# Mutating a minibinder against a DUF3793 family protein

The starting design is a helical minibinder of 66 residues, modelled against a DUF3793 family protein from Acidaminococcus. Any statement here about binding is a prediction from a computed structure, and nothing has been measured.

Target sequence: MTISLETELVRQCAPTLAGLKPASLFRYVFAPGQDPARALFAVTQALEPKGIRVQILSYHLASRGALFYGFRPWELHQILKEPANSSFLKRQGYTGSCEEILDAMALRLSRKGSFPHEIGLLLGYPLEDVKAYMAAPREKGVCSGCWKAYGNREQAACYFAKCRKCTQVYWRCYCAGTPLSRLAVA

Starting design: MKYSKEALEALKEVKEKYKEKRDELTPEERKEVERLFAAIEEFMSEGGSENLVMAIIALIFFYLED

Backbone model:
Amino acid sequence: MTISLETELVRQCAPTLAGLKPASLFRYVFAPGQDPARALFAVTQALEPKGIRVQILSYHLASRGALFYGFRPWELHQILKEPANSSFLKRQGYTGSCEEILDAMALRLSRKGSFPHEIGLLLGYPLEDVKAYMAAPREKGVCSGCWKAYGNREQAACYFAKCRKCTQVYWRCYCAGTPLSRLAVA
Amino acid sequence: MKYSKEALEALKEVKEKYKEKRDELTPEERKEVERLFAAIEEFMSEGGSENLVMAIIALIFFYLED
Repeated sequence: MTISLETELVRQCAPTLAGLKPASLFRYVFAPGQDPARALFAVTQALEPKGIRVQILSYHLASRGALFYGFRPWELHQILKEPANSSFLKRQGYTGSCEEILDAMALRLSRKGSFPHEIGLLLGYPLEDVKAYMAAPREKGVCSGCWKAYGNREQAACYFAKCRKCTQVYWRCYCAGTPLSRLAVA
Repeated sequence: MKYSKEALEALKEVKEKYKEKRDELTPEERKEVERLFAAIEEFMSEGGSENLVMAIIALIFFYLED
């Protein structure tokens, strides 16, 4: 079954669309014969007025699979301005502007080997949780929806429940005919 | 000028990369990349979103890196 990029955005990025999360990460496989430029045009047109951008972080030719980063640029900038986050990313080898850091992270995602788990910071997870996960990973290759909390468990559980509820509600609205442009909150 | 220096430089870089990689691609893969370049030019001539242009550039870049 071929699912549109718009549909997958609603399924995977609802908390970001709703303003509950600064960013979401998801994979999408372009069907044979699907026009990627048209798909990107449609979602960009819907999301740009709301301050939401999609970025491609990797692509694999054989599978036609892309890794998408849907995000609010203002929120990403605030994450990267925080001195503790900035210092941490510098120790991981990331320097420069928000664009340069995102580009560097995308290149690491495209390389064989370990997944750059520090991307959790760009998904809005607390620095202490990102550090703890990197020091003692129990599940690999999972960034969104499966992030483990090592700090405040009650607060994290509430946040994850809110995001799950948001996703369920957004999916129902979308299936009932609410377009992506209306689901996305400025 | 509507498009940032960054966008114009990125487009130049991916065009140069395509010239270098072109012979490593199948005829079908070359047509796909060239359709993406044509889409960029069309969107830019219509005053299209820089975010859209940059997203398509990134797709081409990773296509060629594979």

The binder lays its third helix along a target helix and the neighbouring strand. Its Leu52, Ala55 and Ile56 meet target Ala37, Leu40, Phe41 and Thr44, while Leu59, Phe62 and Tyr63 cover the stretch from target Ile56 to Leu61. The terminal Asp66 hydrogen bonds to the backbone of target Leu61. From the second helix, Phe43 rests against target Phe41, and Glu32 forms a salt bridge with target Arg64.

## Trial 1: Asn51Tyr + Asp66Tyr

This pair is predicted to bind much more weakly than the starting design. Asn51, early in the third helix, lies against target Arg53, and Asp66 against target His60 and Leu61. With aromatic rings replacing both small polar groups, the binder cannot be placed reliably, and neither mutation can be singled out.

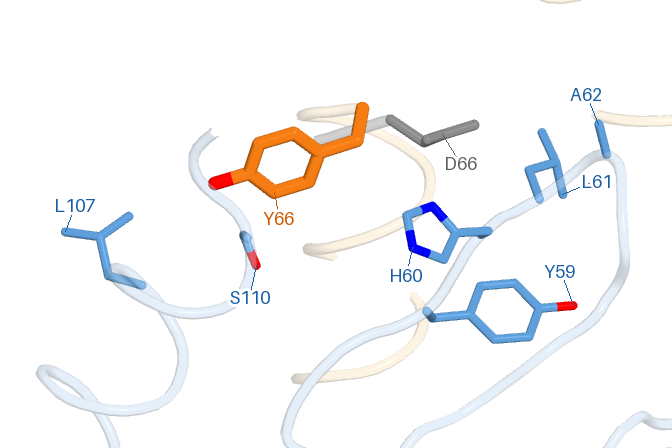
Asp66Tyr near target His60 and Leu61, with the old side chain in gray, the new one in orange and target residues in blue. In every panel, a dashed line is a polar contact in that particular model; the text counts only contacts that most of the models share.

## Trial 2: Leu36Met + Ala55Phe

The variant is predicted to bind far more weakly, and its position on the target is uncertain. Originally, Leu36 in the second helix grazes target Pro36 and Ala37, and Ala55 sits against target Leu40. A rigid ring may be too bulky at position 55, although the methionine could also contribute.

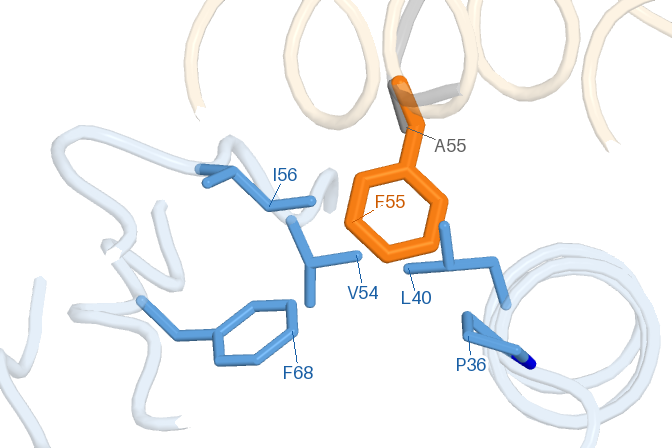
Ala55Phe, laid onto the earlier pose, near target Leu40, Val54 and Ile56.

## Trial 3: Glu29Gln + Met54Ile

With these mutations, the binder is predicted to bind much more weakly. Glu29, in the second helix, touches target Leu61, while Met54, in the third, only brushes target Arg53. Losing a charge and adding a branch look like modest changes, yet no dependable complex emerges. The old contacts do not explain why.

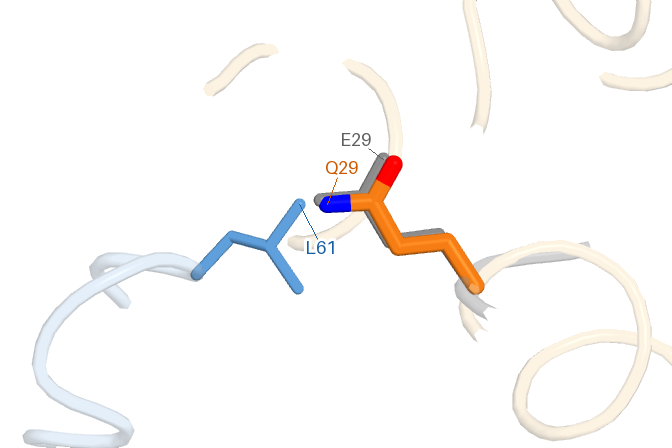
Glu29Gln beside target Leu61.

## Trial 4: Ala55Gln

This single mutation yields a design predicted to bind far more tightly. Where alanine reaches only target Leu40, glutamine extends to the strand, lying against target Gln55 and hydrogen bonding to the backbone of target Ile56. A longer, flexible side chain appears to fill room that alanine leaves unused.

Elsewhere, Phe43 gains contact with target Ala37, while Glu29, Leu52 and Phe61 lose their hold on target Leu61, Thr44 and Leu107, respectively. Ala55Gln is carried forward.

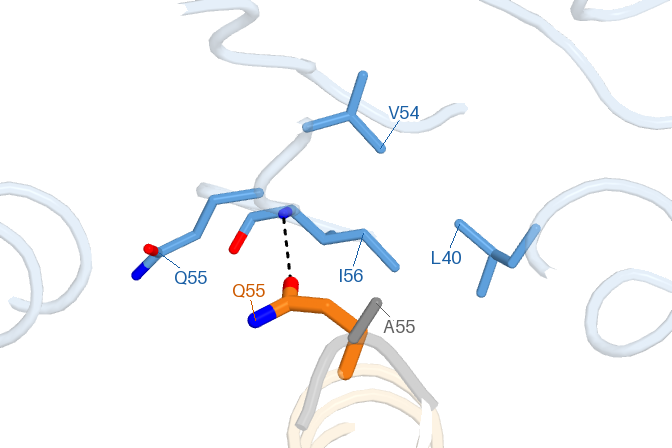
Ala55Gln among target Leu40, Val54, Gln55 and Ile56.

## Trial 5: Glu32Gly + Tyr63Trp

The pair is predicted to bind much more weakly than the best design so far. Glycine removes the salt bridge to target Arg64 and may loosen the second helix. Tryptophan keeps the tyrosine's contact with target Leu61 but loses target Tyr59. Either loss could matter, and renewed contact between Asp66 and target Leu61 does not compensate.

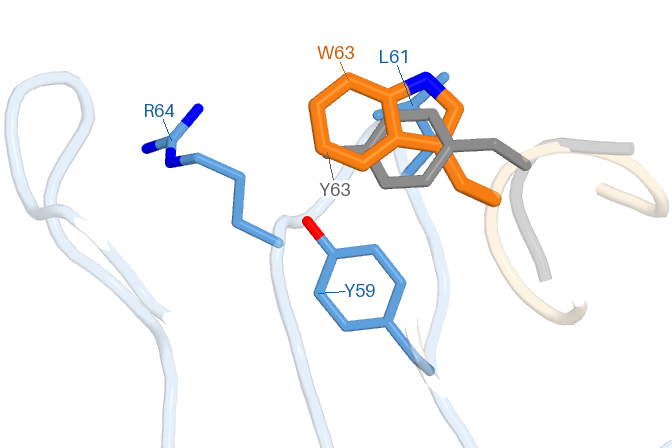
Tyr63Trp with target Tyr59, Leu61 and Arg64.

## Trial 6: Gly48Glu + Ala58Ile

Together, these mutations give a design predicted to bind more tightly. Neither original residue makes lasting contact with the target. Now Glu48, in the loop before the third helix, lies against target Phe41, and Ile58 lightly touches target Gln55 and Ile56. Leu52 also recovers target Thr44, and binder Gln55 gains a hydrogen bond to target Gln55. The larger side chains probably extend the interface, though their shares cannot be separated. Both are kept.

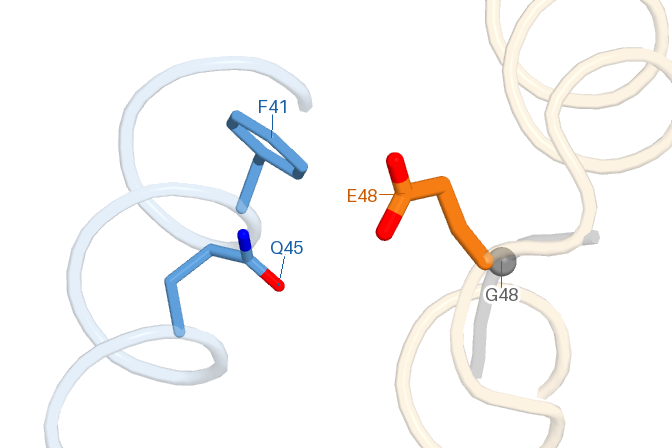
Gly48Glu near target Phe41 and Gln45.

## Trial 7: Glu29Asp + Ile56Val + Tyr63Ile + Asp66Gln

This combination is predicted to bind more tightly than the best design so far. Asp29 sits more firmly against target Leu61. The smaller Val56 and Ile63 preserve their predecessors' contacts, with target Ala37 and with target Tyr59 and Leu61, respectively. Gln66 replaces an aspartate that no longer has a steady partner, meeting target His60 and Leu61 and hydrogen bonding to the backbone of target Tyr59 and Leu61.

An amide can both donate and accept hydrogen bonds, which suits exposed backbone, but the gain belongs to the whole set. Asn51 also gains a hydrogen bond to target Glu48, and Phe62 reaches target Leu57, while Arg35 loses a salt bridge to target Asp35. All four mutations are carried forward.

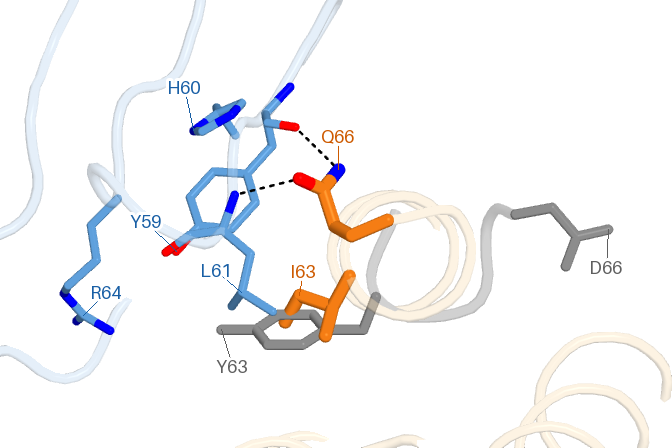
Tyr63Ile and Asp66Gln with target Tyr59, His60, Leu61 and Arg64.

## Trial 8: Phe62Val

The valine variant is predicted to bind far more weakly. Phenylalanine spans the target strand from Ile56 to Tyr59, whereas valine reaches only Ser58 and Tyr59. The hydrogen bonds from Asn51 to target Glu48 and from Gln55 to the target backbone also disappear, suggesting that a large side chain here helps seat the whole helix.

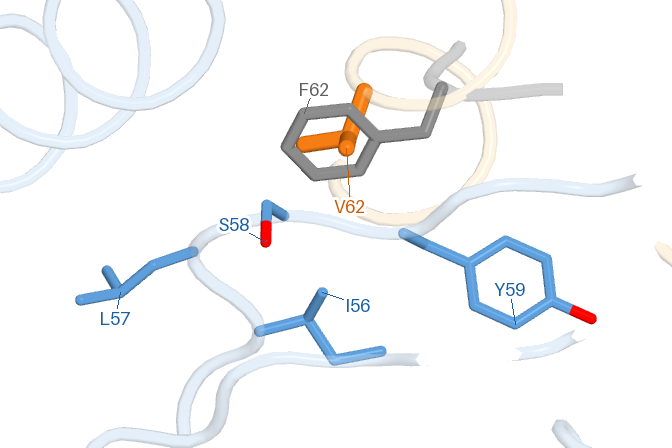
Phe62Val beside target Ile56, Leu57, Ser58 and Tyr59.

## Trial 9: Asp29Ile + Leu36Arg + Phe43His + Phe62Val

This variant is predicted to bind much more weakly, and it adopts a different pose. Val62 leaves the strand for target Ala37, Leu40 and Phe41. His43 abandons target Ala37 and Phe41 to skim Leu107, and Ile29 loses target Leu61. Arg36 finds a salt bridge with target Asp103, but this apparently cannot make up for the lost arrangement.

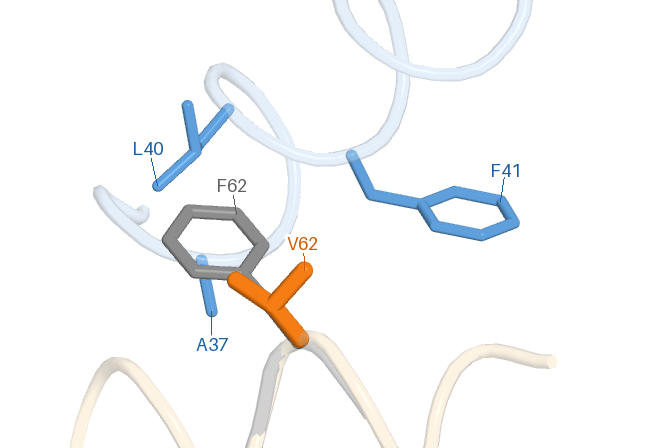
Phe62Val near target Ala37, Leu40 and Phe41, with the old binder laid onto the new pose.

## Trial 10: Val56Glu

With this one change, the design is predicted to bind far more weakly and has no reliable placement. Val56 faces target Ala37, a nonpolar contact that isoleucine also makes. Glutamate would probably bury a charge there without a partner to offset the loss of water.

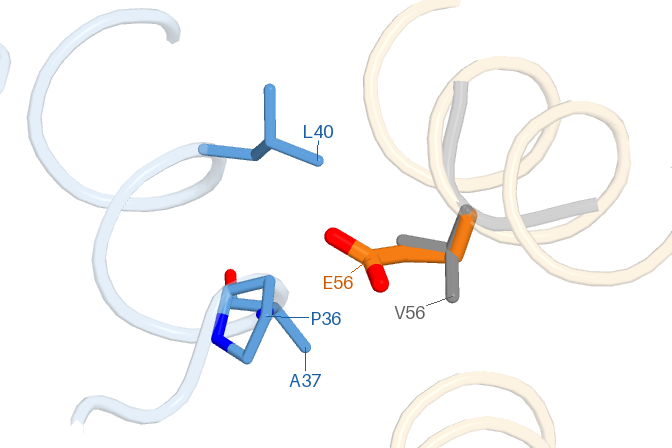
Val56Glu, laid onto the earlier pose, near target Pro36, Ala37 and Leu40.

## Trial 11: Glu32Trp + Glu48Met + Val56Asp + Ile63Glu

The set is predicted to bind much more weakly, again without a trustworthy pose. It removes the charge that pairs with target Arg64, changes the residue against target Phe41, and puts acids where nonpolar side chains meet target Ala37, Tyr59 and Leu61. Trial 10 makes Asp56 a suspect, but any of the four could contribute.

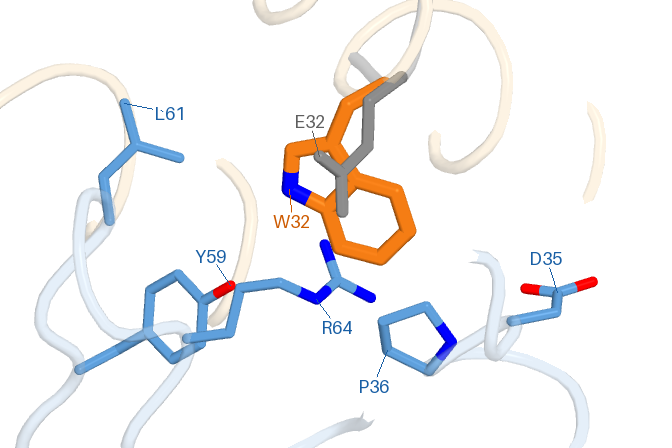
Glu32Trp, laid onto the earlier pose, near target Pro36, Tyr59, Leu61 and Arg64.

## Trial 12: Gln55Leu + Phe62Met

This pair is predicted to bind about as tightly as the best design so far. Leu55 gives up the backbone hydrogen bond but contacts target Leu40, Val54, Gln55 and Ile56. Met62 covers the same strand residues as phenylalanine, and Leu36 settles against target Ala37. Nonpolar contact can apparently replace the hydrogen bond, and reach may matter more than aromaticity at position 62, though the two changes could offset each other. Neither is kept.

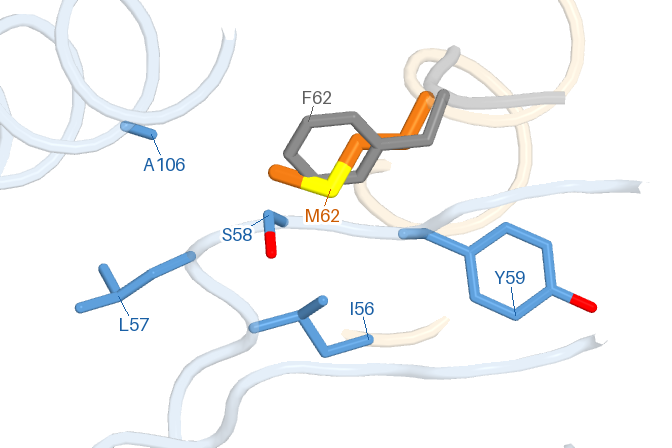
Phe62Met with target Ile56, Leu57, Ser58, Tyr59 and Ala106.

## Trial 13: Leu52Met

Despite the conservative exchange, the variant is predicted to bind far more weakly. Methionine touches target Leu40, Phe41 and Thr44, just as leucine does, so the contacts do not account for the result. Leucine's branched shape may simply fit this helical surface better.

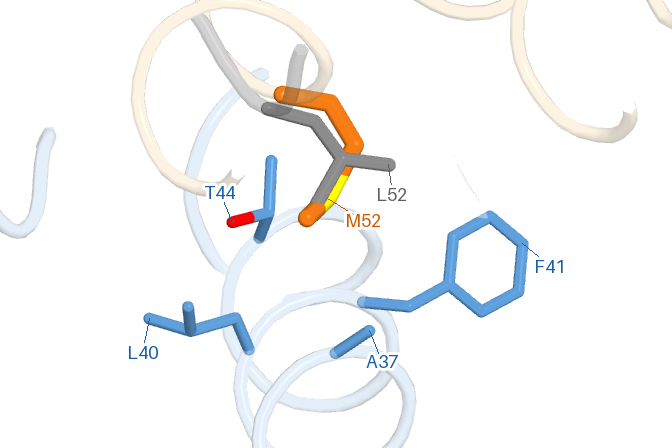
Leu52Met among target Ala37, Leu40, Phe41 and Thr44.

## Trial 14: Leu59Ala

The alanine variant is predicted to bind more weakly. Leucine bridges target Pro36, Ile56 and Tyr59, but alanine retains only Tyr59, probably leaving a gap between the target's helix and strand. Ile58 moves closer to target Ile56, while Glu32 loses its salt bridge and Gln66 no longer rests against target Leu61.

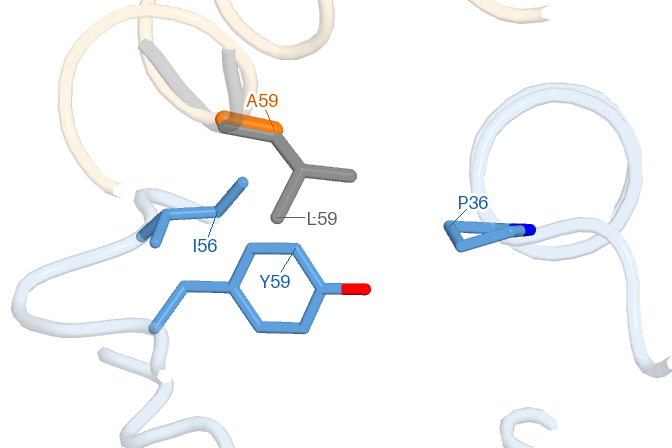
Leu59Ala with target Pro36, Ile56 and Tyr59.

## Trial 15: Leu36Met + Glu42Met + Leu52Gly + Leu59Val

These mutations leave the design predicted to bind much more weakly. Met36 reaches target Pro36, but Met42 forfeits the glutamate's salt bridge with target Arg38. Gly52 trades leucine's nonpolar contacts for a backbone hydrogen bond to target Thr44, and Val59, like alanine, keeps only target Tyr59. Ser49 and Asn51 draw up to target Thr44, yet seemingly cannot replace what is lost.

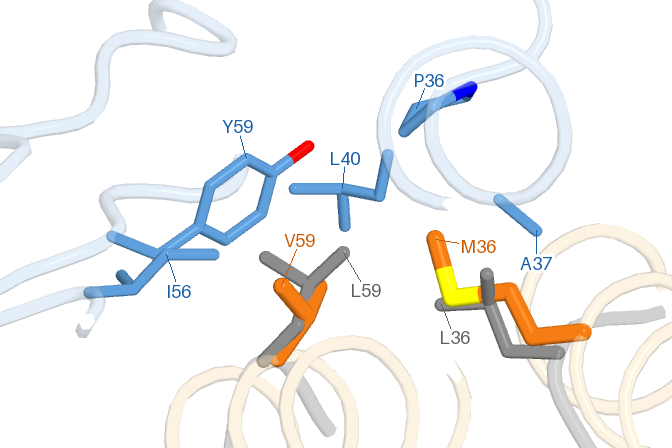
Leu59Val and Leu36Met near target Pro36, Ala37, Leu40, Ile56 and Tyr59.

## Trial 16: Ala39Leu + Glu48Gln

This variant is predicted to bind more weakly. Gln48 keeps the contact with target Phe41, and Leu39, in the second helix, adds only glancing contacts around target Ala37. The clearer changes are indirect: Glu32, Phe43 and Leu52 lose target Arg64, Ala37 and Thr44, respectively, while Arg35 pairs with target Asp35 and Gln66 hydrogen bonds to target His60. The binder may have shifted, but the responsible mutation is unclear.

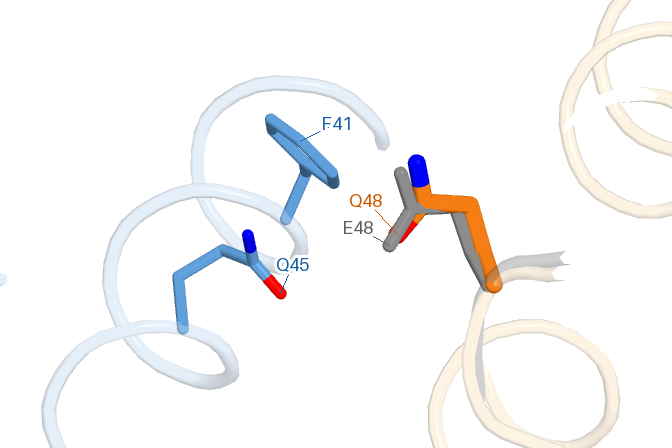
Glu48Gln near target Phe41 and Gln45.

## Trial 17: Leu36Tyr + Asn51Ile + Phe62Ala + Ile63Val

The combination is predicted to bind far more weakly. Tyr36 adds contact with target Pro36 and Ala37, but Ile51 cannot make asparagine's hydrogen bonds to target Glu48 and Arg53. Ala62 scarcely reaches the strand, Val63 loses target Tyr59, and Gln66 loses its backbone hydrogen bonds. This agrees with the need for reach at position 62, without isolating it.

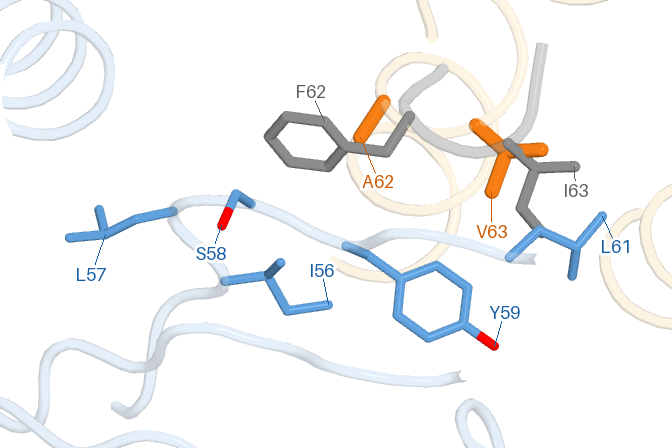
Phe62Ala and Ile63Val along target Ile56, Leu57, Ser58, Tyr59 and Leu61.

## The resulting design

The best design overall comes from trial 7 and carries Glu29Asp + Gly48Glu + Ala55Gln + Ile56Val + Ala58Ile + Tyr63Ile + Asp66Gln. It is predicted to bind far more tightly than the starting design, with a confidently modelled interface.

Final design: MKYSKEALEALKEVKEKYKEKRDELTPEDRKEVERLFAAIEEFMSEGESENLVMQVIILIFFILEQ

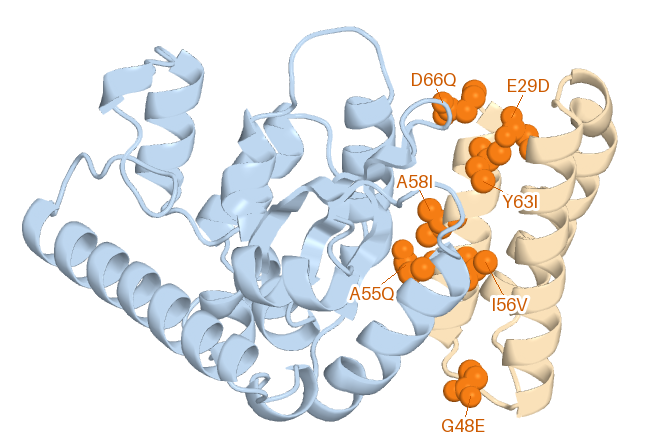
The final complex, with the target in pale blue, the binder in pale orange and the side chains that differ from the start as orange spheres.

## What this target wants from a binder

The predictions favor a helix with a largely nonpolar face spanning the target's helix and strand. Single mutations support leucine at binder position 52 against target Leu40, Phe41 and Thr44, a small hydrophobic residue at 56 against target Ala37, leucine at 59 between target Pro36 and Ile56, and a large side chain at 62 along the strand. Position 55 benefits from glutamine's reach. Leucine at 55 with methionine at 62 scores as a comparable alternative.

The surrounding preferences are less certain because they come from combined mutations. The favored design has Glu32 and Glu42 pairing with target Arg64 and Arg38, Phe43 and Glu48 against target Phe41, Asn51 between target Glu48 and Arg53, Ile63 over target Tyr59 and Leu61, and Gln66 bonding to the nearby backbone.

The predictions argue against an acid at position 56, shorter side chains at 59 or 62, and even methionine at 52. In these trials, new contacts at the edge do not make up for losing the nonpolar centre.